# Substitutions in a minibinder against a Sphingomonas Omp19 domain protein

The target is the alkaline proteinase inhibitor/outer membrane lipoprotein Omp19 domain-containing protein of Sphingomonas sp. Leaf33.

Target sequence: MGGEASSNQDSLMMREPSELTGRWTVFAGKTICTLAFTSDRIESANAWRVSDEARCLDGIAPRIVGWRPAPDGIELVSADRRTVVMFDAAGQGRSPQGEAIALRRATD

Starting binder sequence: MSRRDEEEVLERLMPYLIRILKEAKRALSPREYRRVRRAVVFAFWRLERDFDFDVLRRAMRRFIREVQ

Modelled complex:
Amino acid sequence: MGGEASSNQDSLMMREPSELTGRWTVFAGKTICTLAFTSDRIESANAWRVSDEARCLDGIAPRIVGWRPAPDGIELVSADRRTVVMFDAAGQGRSPQGEAIALRRATD
Amino acid sequence: MSRRDEEEVLERLMPYLIRILKEAKRALSPREYRRVRRAVVFAFWRLERDFDFDVLRRAMRRFIREVQ
């Protein structure tokens, strides 16, 4: 009986970090940032390192150093463990300035 | 605080939160319950500033299972 198992009744879940590593894209207005969610642990941030070689996030939320899973979502965090951006299960979030932003897995 | 100490703190806290949510589940419509549950789950998750991620994640997974 697997039909009802696909319902949104299990919307509260936490993904494993290994499920989320890889390339991701943040959309903020006309700005598009491609990031890497790495498996490098940053113990002080209680998170894993976000790689942003283009420094694209500096224009959106410059304090971001790391990522981690959250209940039904993903957090981008600063070096002092504070959540800078929270994305929900649909990948929707808000910048520190309150602007709508989105997070999606990058296409090849 | 050691990871073992952190686990003990969460184990002592979780039953109170679970009881509150089980009472809410009995008293609220399913939609209202899900809204309250989400608020409580995220409040509990804010402990990430004080607890190691792996410790908190394990506790959170158990918590979510108990309060679905």
């Amino acid at each position: 009986m697997g039909g009802e198992a696909s319902s949104n009744q299990d919307s509260l879940m936490m993904r494993e970090p290994s499920e989320l590593t890889g390339r991701w894209t943040v959309f903020a207005g006309k700005t598009i940032c491609t990031l890497a969610f790495t498996s490098d642990r940053i113990e002080s941030a209680n998170a894993w390192r976000v790689s942003d070689e283009a420094r694209c996030l500096d224009g959106i939320a410059p304090r971001i150093v790391g990522w981690r899973p959250a209940p039904d979502g993903i957090e981008l965090v600063s070096a002092d463990r504070r959540t800078v951006v929270m994305f929900d299960a649909a990948g929707q979030g808000r910048s520190p300035q309150g602007e709508a932003i989105a997070l999606r897995r990058a296409t090849d | 605080m050691s990871r073992r100490d952190e686990e003990e703190v969460l184990e002592r806290l979780m039953p109170y939160l679970i009881r509150i949510l089980k009472e809410a589940k009995r008293a609220l419509s399913p939609r209202e319950y899900r809204r309250v549950r989400r608020a409580v789950v995220f409040a509990f998750w804010r402990l990430e500033r004080d607890f190691d991620f792996d410790v908190l994640r394990r506790a959170m997974r158990r918590f979510i299972r108990e309060v679905q």

All structures and binding outcomes here are predicted by computer, and none has been measured.

## Charged contacts and their nonpolar neighbors

What does R37Q+D52E+R57K do to the starting binder?

It is predicted to bind about as well, so the start remains the parent sequence, the best design so far, on which each step builds. Gln37 still grazes target Leu12, and Lys57 preserves the salt bridge to target Glu16. Glu52 pairs with target Arg81 as well as Arg41, to no evident benefit.

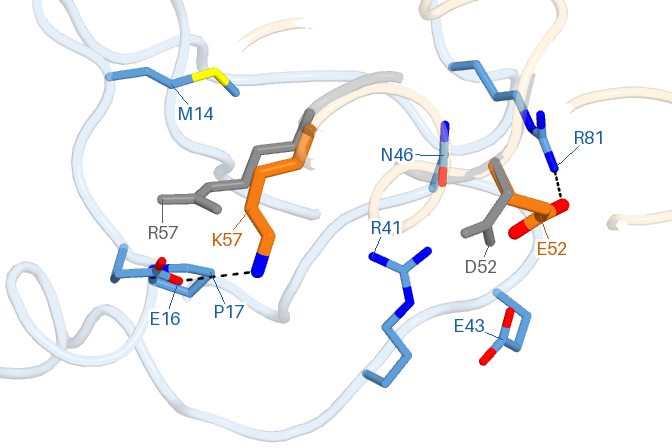
D52E and R57K near target Glu16, Arg41 and Arg81, with old side chains gray, new ones orange and target residues blue. The close-ups each come from a single predicted structure, whose polar contacts are dashed; the discussion ignores those that don't recur across predictions.

Can nonpolar residues replace three arginines, as in R37L+R46L+R49F?

This variant is less likely to bind, by the model. Binder Arg46 ordinarily pairs with target Glu75 and hydrogen-bonds to Thr83, neither of which leucine can do. That may matter, but the variant has no reliably modelled complex to inspect.

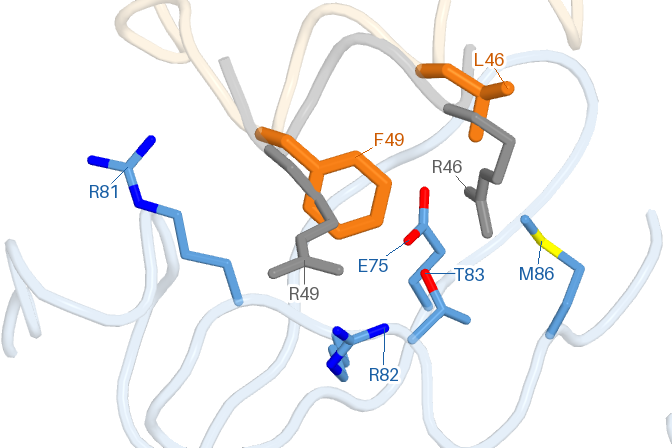
R49F and R46L near target Glu75, Arg82 and Thr83.

What about R37V alone?

Predicted binding is essentially unchanged, and the parent sequence stays. Valine, like arginine, only brushes target Leu12.

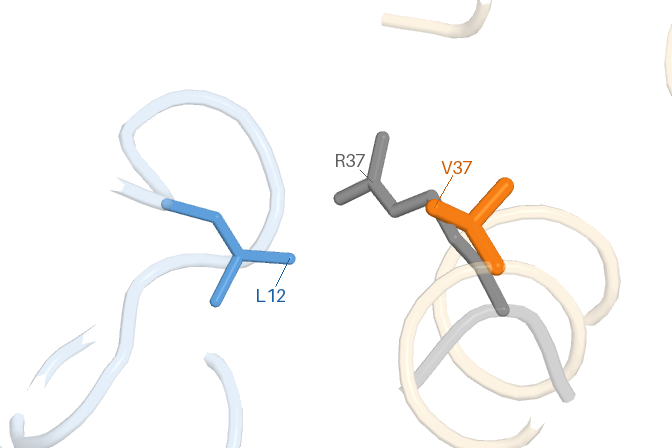
R37V beside target Leu12.

How does R46D+D52N+M60V fare?

It is predicted to destabilize the complex, and the binder's placement becomes uncertain. Asp46 could repel target Glu75, while Asn52 lacks the charge that pairs with target Arg41. The step does not separate these effects from shortening Met60.

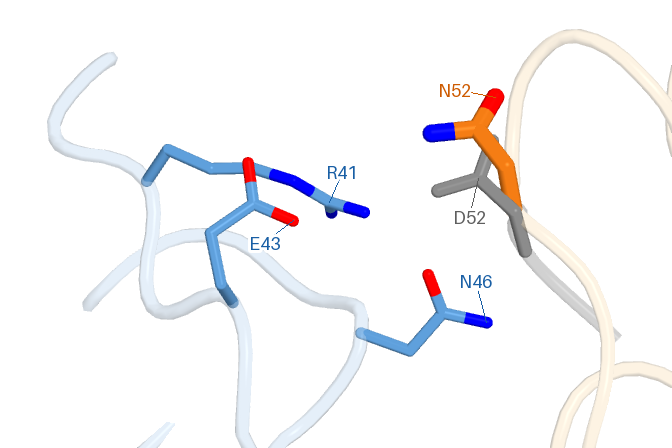
D52N near target Arg41, Glu43 and Asn46.

What follows from F42I+R46K+Q68K?

Binding is about as likely, by the model, and the substitutions are dropped. Position 42 shifts from target Pro71 and Met86 to Asp72, Lys46 loses the bridge to target Glu75, and Lys68 finds no lasting partner. That bridge therefore seems dispensable here.

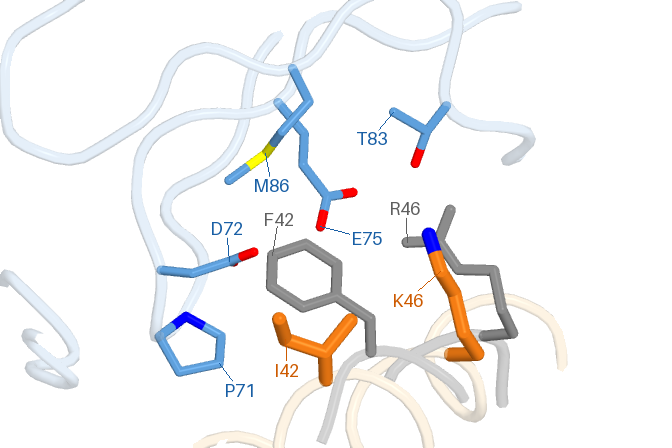
F42I and R46K near target Pro71, Asp72 and Glu75.

What happens with F51V+M60D?

The binder is predicted to bind worse and cannot be placed with confidence. In the parent sequence, Phe51 meets target Asn46 through its backbone, whereas Met60 rests against target Met14 and Pro71. A charge on that nonpolar patch is a plausible cause.

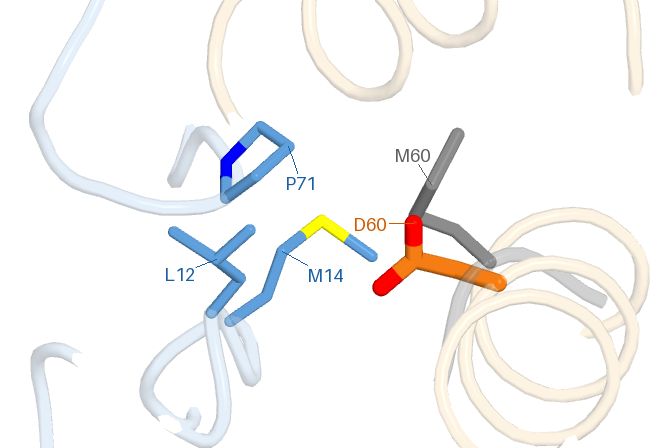
M60D near target Leu12, Met14 and Pro71.

How does the binder respond to the smaller side chains of R37A+V41A+R57V?

It is less likely to bind, by the model, and no dependable structure emerges. Ala41 offers less surface than valine to target Leu12 and Pro71, and Val57 cannot form arginine's salt bridge with target Glu16. Either could contribute.

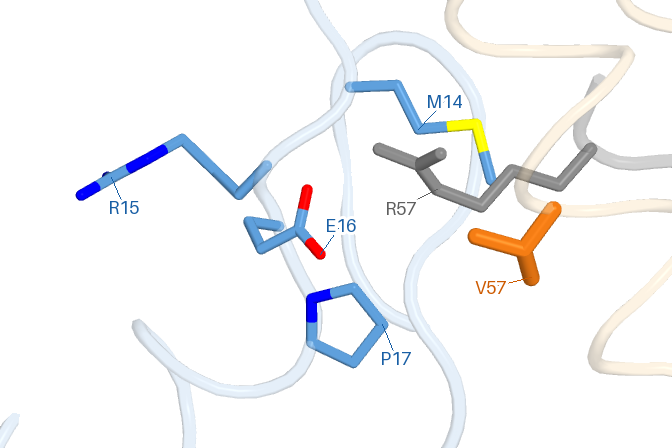
R57V near target Met14 and Glu16.

What is the effect of R38N+Q68Y?

The pair is predicted to destabilize the complex. Asn38 gives up the charge that pairs with target Asp72, and Tyr68 adds bulk where glutamine skims target Asp10 and Leu12. The new contacts are too uncertain to assign a cause.

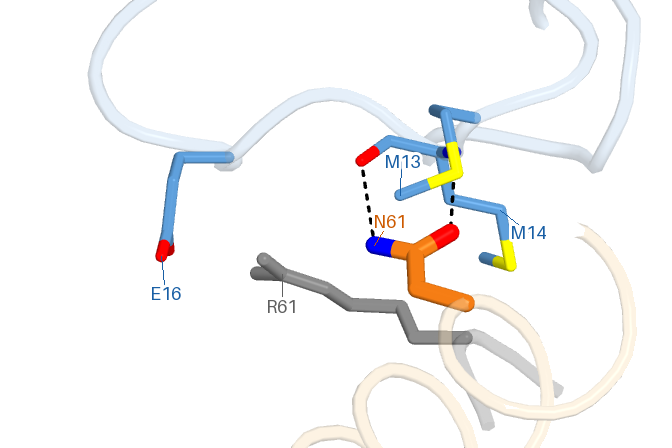
Q68Y near target Asp10, Ser11 and Leu12.

Where does V41L+R46N+R61N lead?

Predicted binding holds level, so the parent sequence stands. Leu41 loses valine's contact with target Pro71, and Asn46 leaves target Glu75 and Thr83. Asn61 trades a salt bridge with target Glu16 for contact with Met13 and a hydrogen bond to the Met14 backbone, perhaps offsetting the losses.

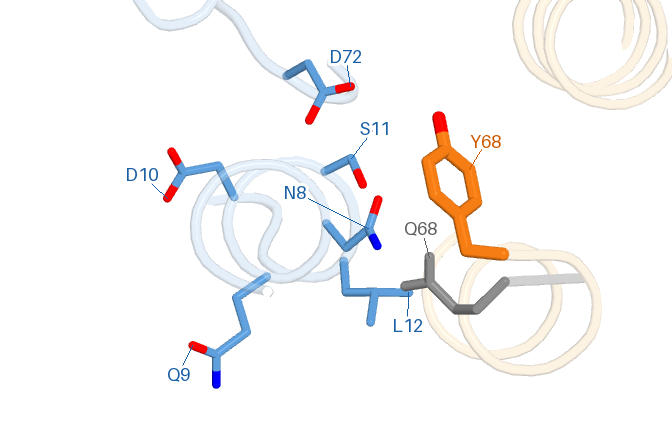
R61N near target Met13, Met14 and Glu16.

What does R38L+R49Y+D52N change?

The variant is predicted to bind about equally well and is not retained. Salt bridges to target Asp72 and Arg41 disappear, so neither looks essential. Tyr49 may compensate by removing a positive charge beside target Arg82 and hydrogen-bonding to Thr83.

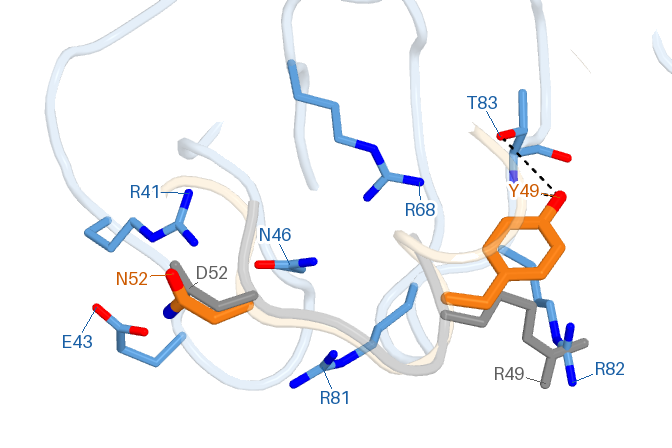
R49Y and D52N near target Arg41, Arg82 and Thr83.

## The periphery and the patch around target Leu12

How does E6Q+M14R+R65E affect the complex?

Its predicted stability hardly moves, and the parent sequence stays. None of these binder positions touches the target steadily, before or after.

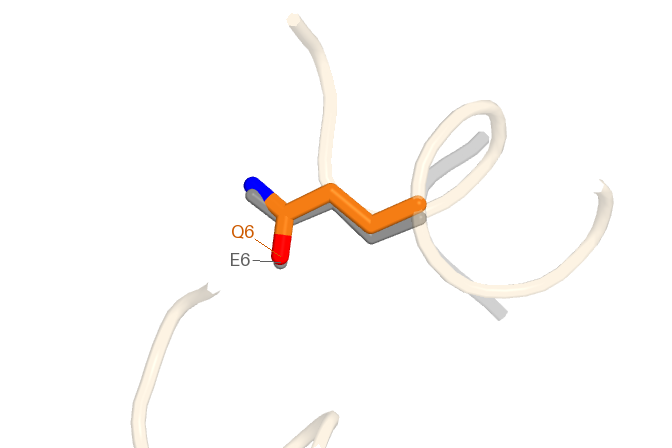
E6Q, with no target residue close enough to draw.

What does I64M do?

The binder is about as likely to bind, by the model, so isoleucine remains. Both side chains lie against target Leu12, which apparently accepts either nonpolar shape.

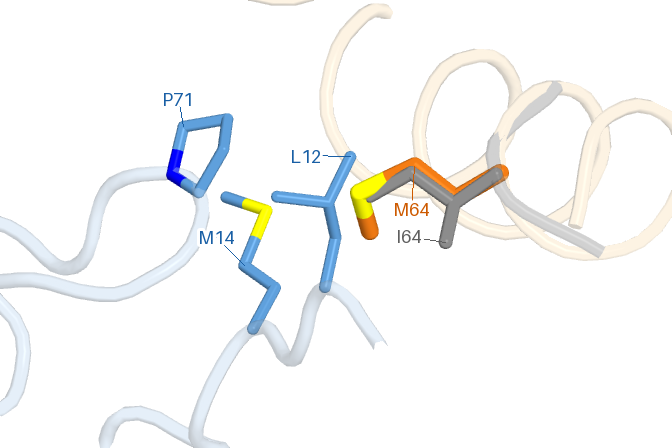
I64M near target Leu12, Met14 and Pro71.

## The surface around target Met14 and Pro69

What comes of W45F in the binder's second helix?

It is predicted to bind far better and becomes the parent sequence. Phenylalanine keeps tryptophan's contacts with target Met14, Ala70 and Pro71, and leans on Glu75 instead of hydrogen-bonding to it. Elsewhere, binder Asp54 gains a salt bridge to target Arg41. The smaller ring probably fits this site more comfortably, letting the helices settle differently.

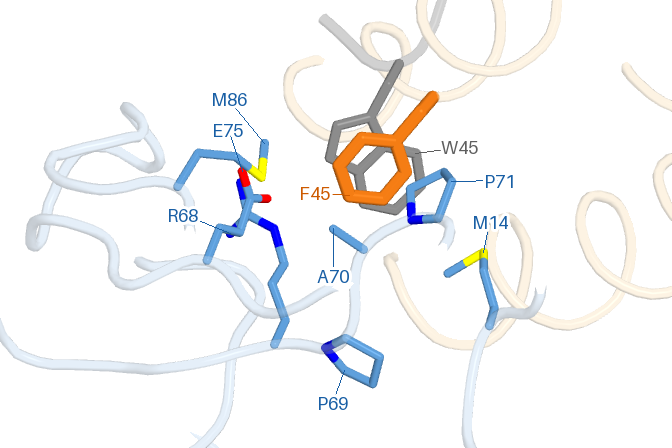
W45F among target Met14, Ala70, Pro71 and Glu75.

How does D5E+M60V compare with this parent sequence?

It is more likely to bind, by the model, and both substitutions carry forward. Position 5 has no steady target contact, while Val60, in the third helix, retains methionine's contact with target Met14. Binder Arg61 now also reaches that methionine, and binder Gln68 meets target Ser11. A compact valine may allow a closer approach, though it is not tested alone.

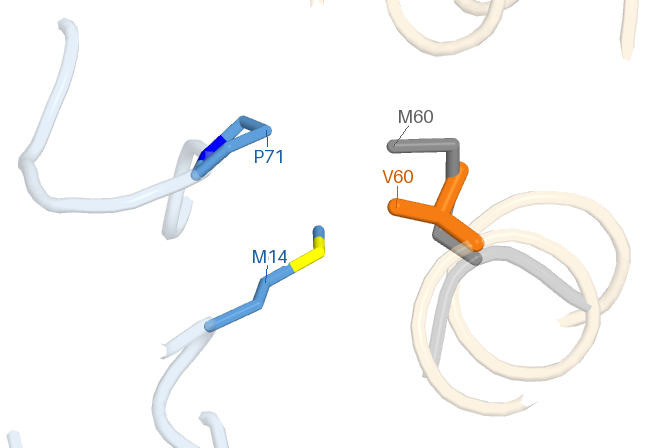
M60V beside target Met14 and Pro71.

What results from A27E+F53H+E66A?

Together they are predicted to stabilize the complex, and all join the parent sequence. Only position 53 contacts the target. Histidine keeps the backbone hydrogen bond to target Asn46 and still nestles against Trp48, Arg68 and Pro69, but leaves Met14. These contacts do not explain the gain.

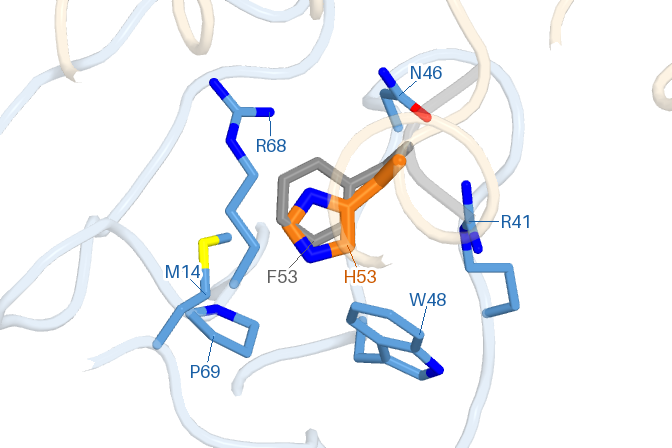
F53H among target Asn46, Trp48, Arg68 and Pro69.

And R31E+H53A+D54G?

This variant is predicted to bind far worse and is discarded. Ala53 keeps the backbone bond but cannot reach target Arg68 and Pro69 as the ring does. Gly54 loses the salt bridge to target Arg41 and may loosen the third helix. Position 31 stays out of contact, making the other two the likelier causes.

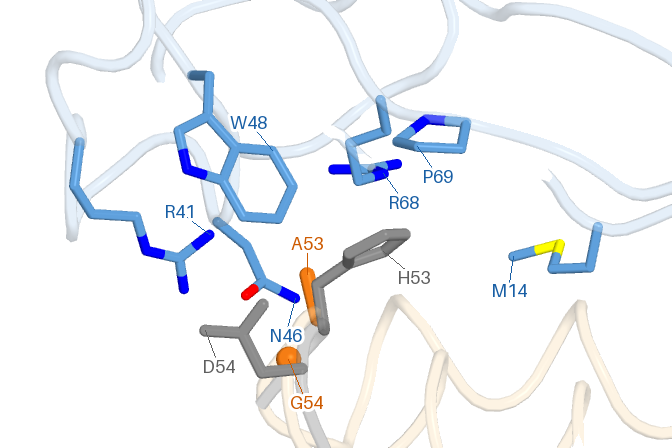
H53A and D54G near target Arg41, Trp48, Arg68 and Pro69.

What happens with R34H+F45Y+I64V?

The design is more likely to bind, by the model, and becomes the parent sequence. Tyr45 keeps the ring's packing and adds hydrogen bonds to target Arg68, Glu75 and the Pro69 backbone. Val64 touches target Met13 as well as Leu12, while His34 gives up a salt bridge to target Asp10. The well-partnered hydroxyl is an attractive explanation, but this step does not isolate it.

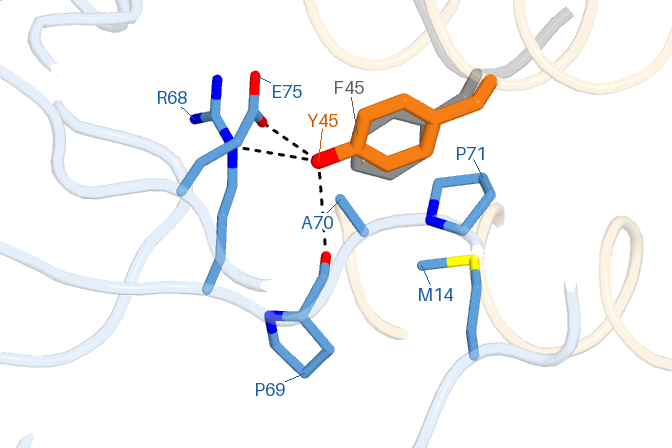
F45Y among target Arg68, Pro69 and Glu75.

How does Y45W+D52P turn out?

It is predicted to destabilize the complex greatly and is dropped. Trp45 still hydrogen-bonds to target Glu75, but no longer to Arg68 or Pro69. Pro52 loses the bridge to target Arg41 and constrains the binder's loop. A poorer fit for tryptophan would agree with the W45F step, although proline may share responsibility.

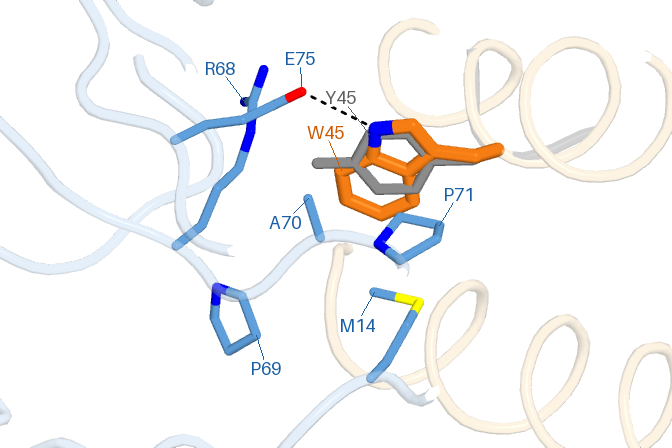
Y45W among target Arg68, Pro69 and Glu75.

What does Y45F+F51S+R57Y do?

The binder is far less likely to bind, by the model, so the parent sequence stands. Phe45 loses the hydroxyl's hydrogen bonds, and Ser51 keeps the backbone bond to target Asn46. Tyr57 replaces the salt bridge to target Glu16 with a hydrogen bond and leaves Pro17. Since Phe45 serves well in earlier designs, the other substitutions may add to the loss.

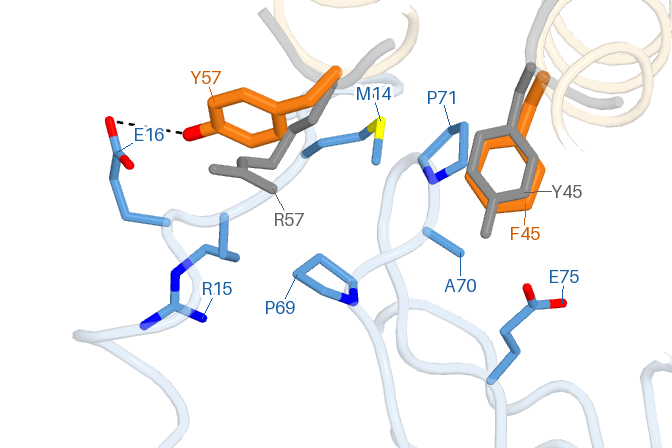
Y45F and R57Y near target Met14, Glu16, Pro69 and Glu75.

## The whole interface

The best design overall carries D5E+A27E+R34H+W45Y+F53H+M60V+I64V+E66A. It is predicted to bind far better than the start, with a confidently modelled interface.

Its sequence: MSRREEEEVLERLMPYLIRILKEAKRELSPREYHRVRRAVVFAFYRLERDFDHDVLRRAVRRFVRAVQ

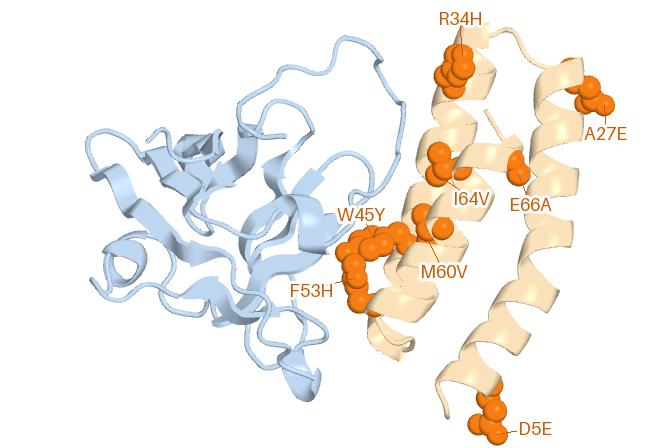
The whole final complex, with the target pale blue, the binder pale orange and side chains that differ from the start as orange spheres.

What does this target want from a binder?

The predictions most clearly favor a single aromatic ring at binder position 45, against target Met14, Ala70 and Pro71. Phenylalanine outperforms tryptophan there, and the best design's tyrosine adds hydrogen bonds. They also appear to favor a ring at position 53, against target Trp48, Arg68 and Pro69, and modest nonpolar side chains at 41, 60 and 64, covering target Leu12 and Met14. Arginine or lysine at 57 complements target Glu16, while the salt bridges from binder positions 38, 46, 52 and 61 can each be lost in some combinations.

The predictions argue against aspartate at 46 or 60, alanine at 53 with glycine at 54, proline at 52, and an uncharged residue at 57. Each of these cautions is an inference from steps that change several residues together.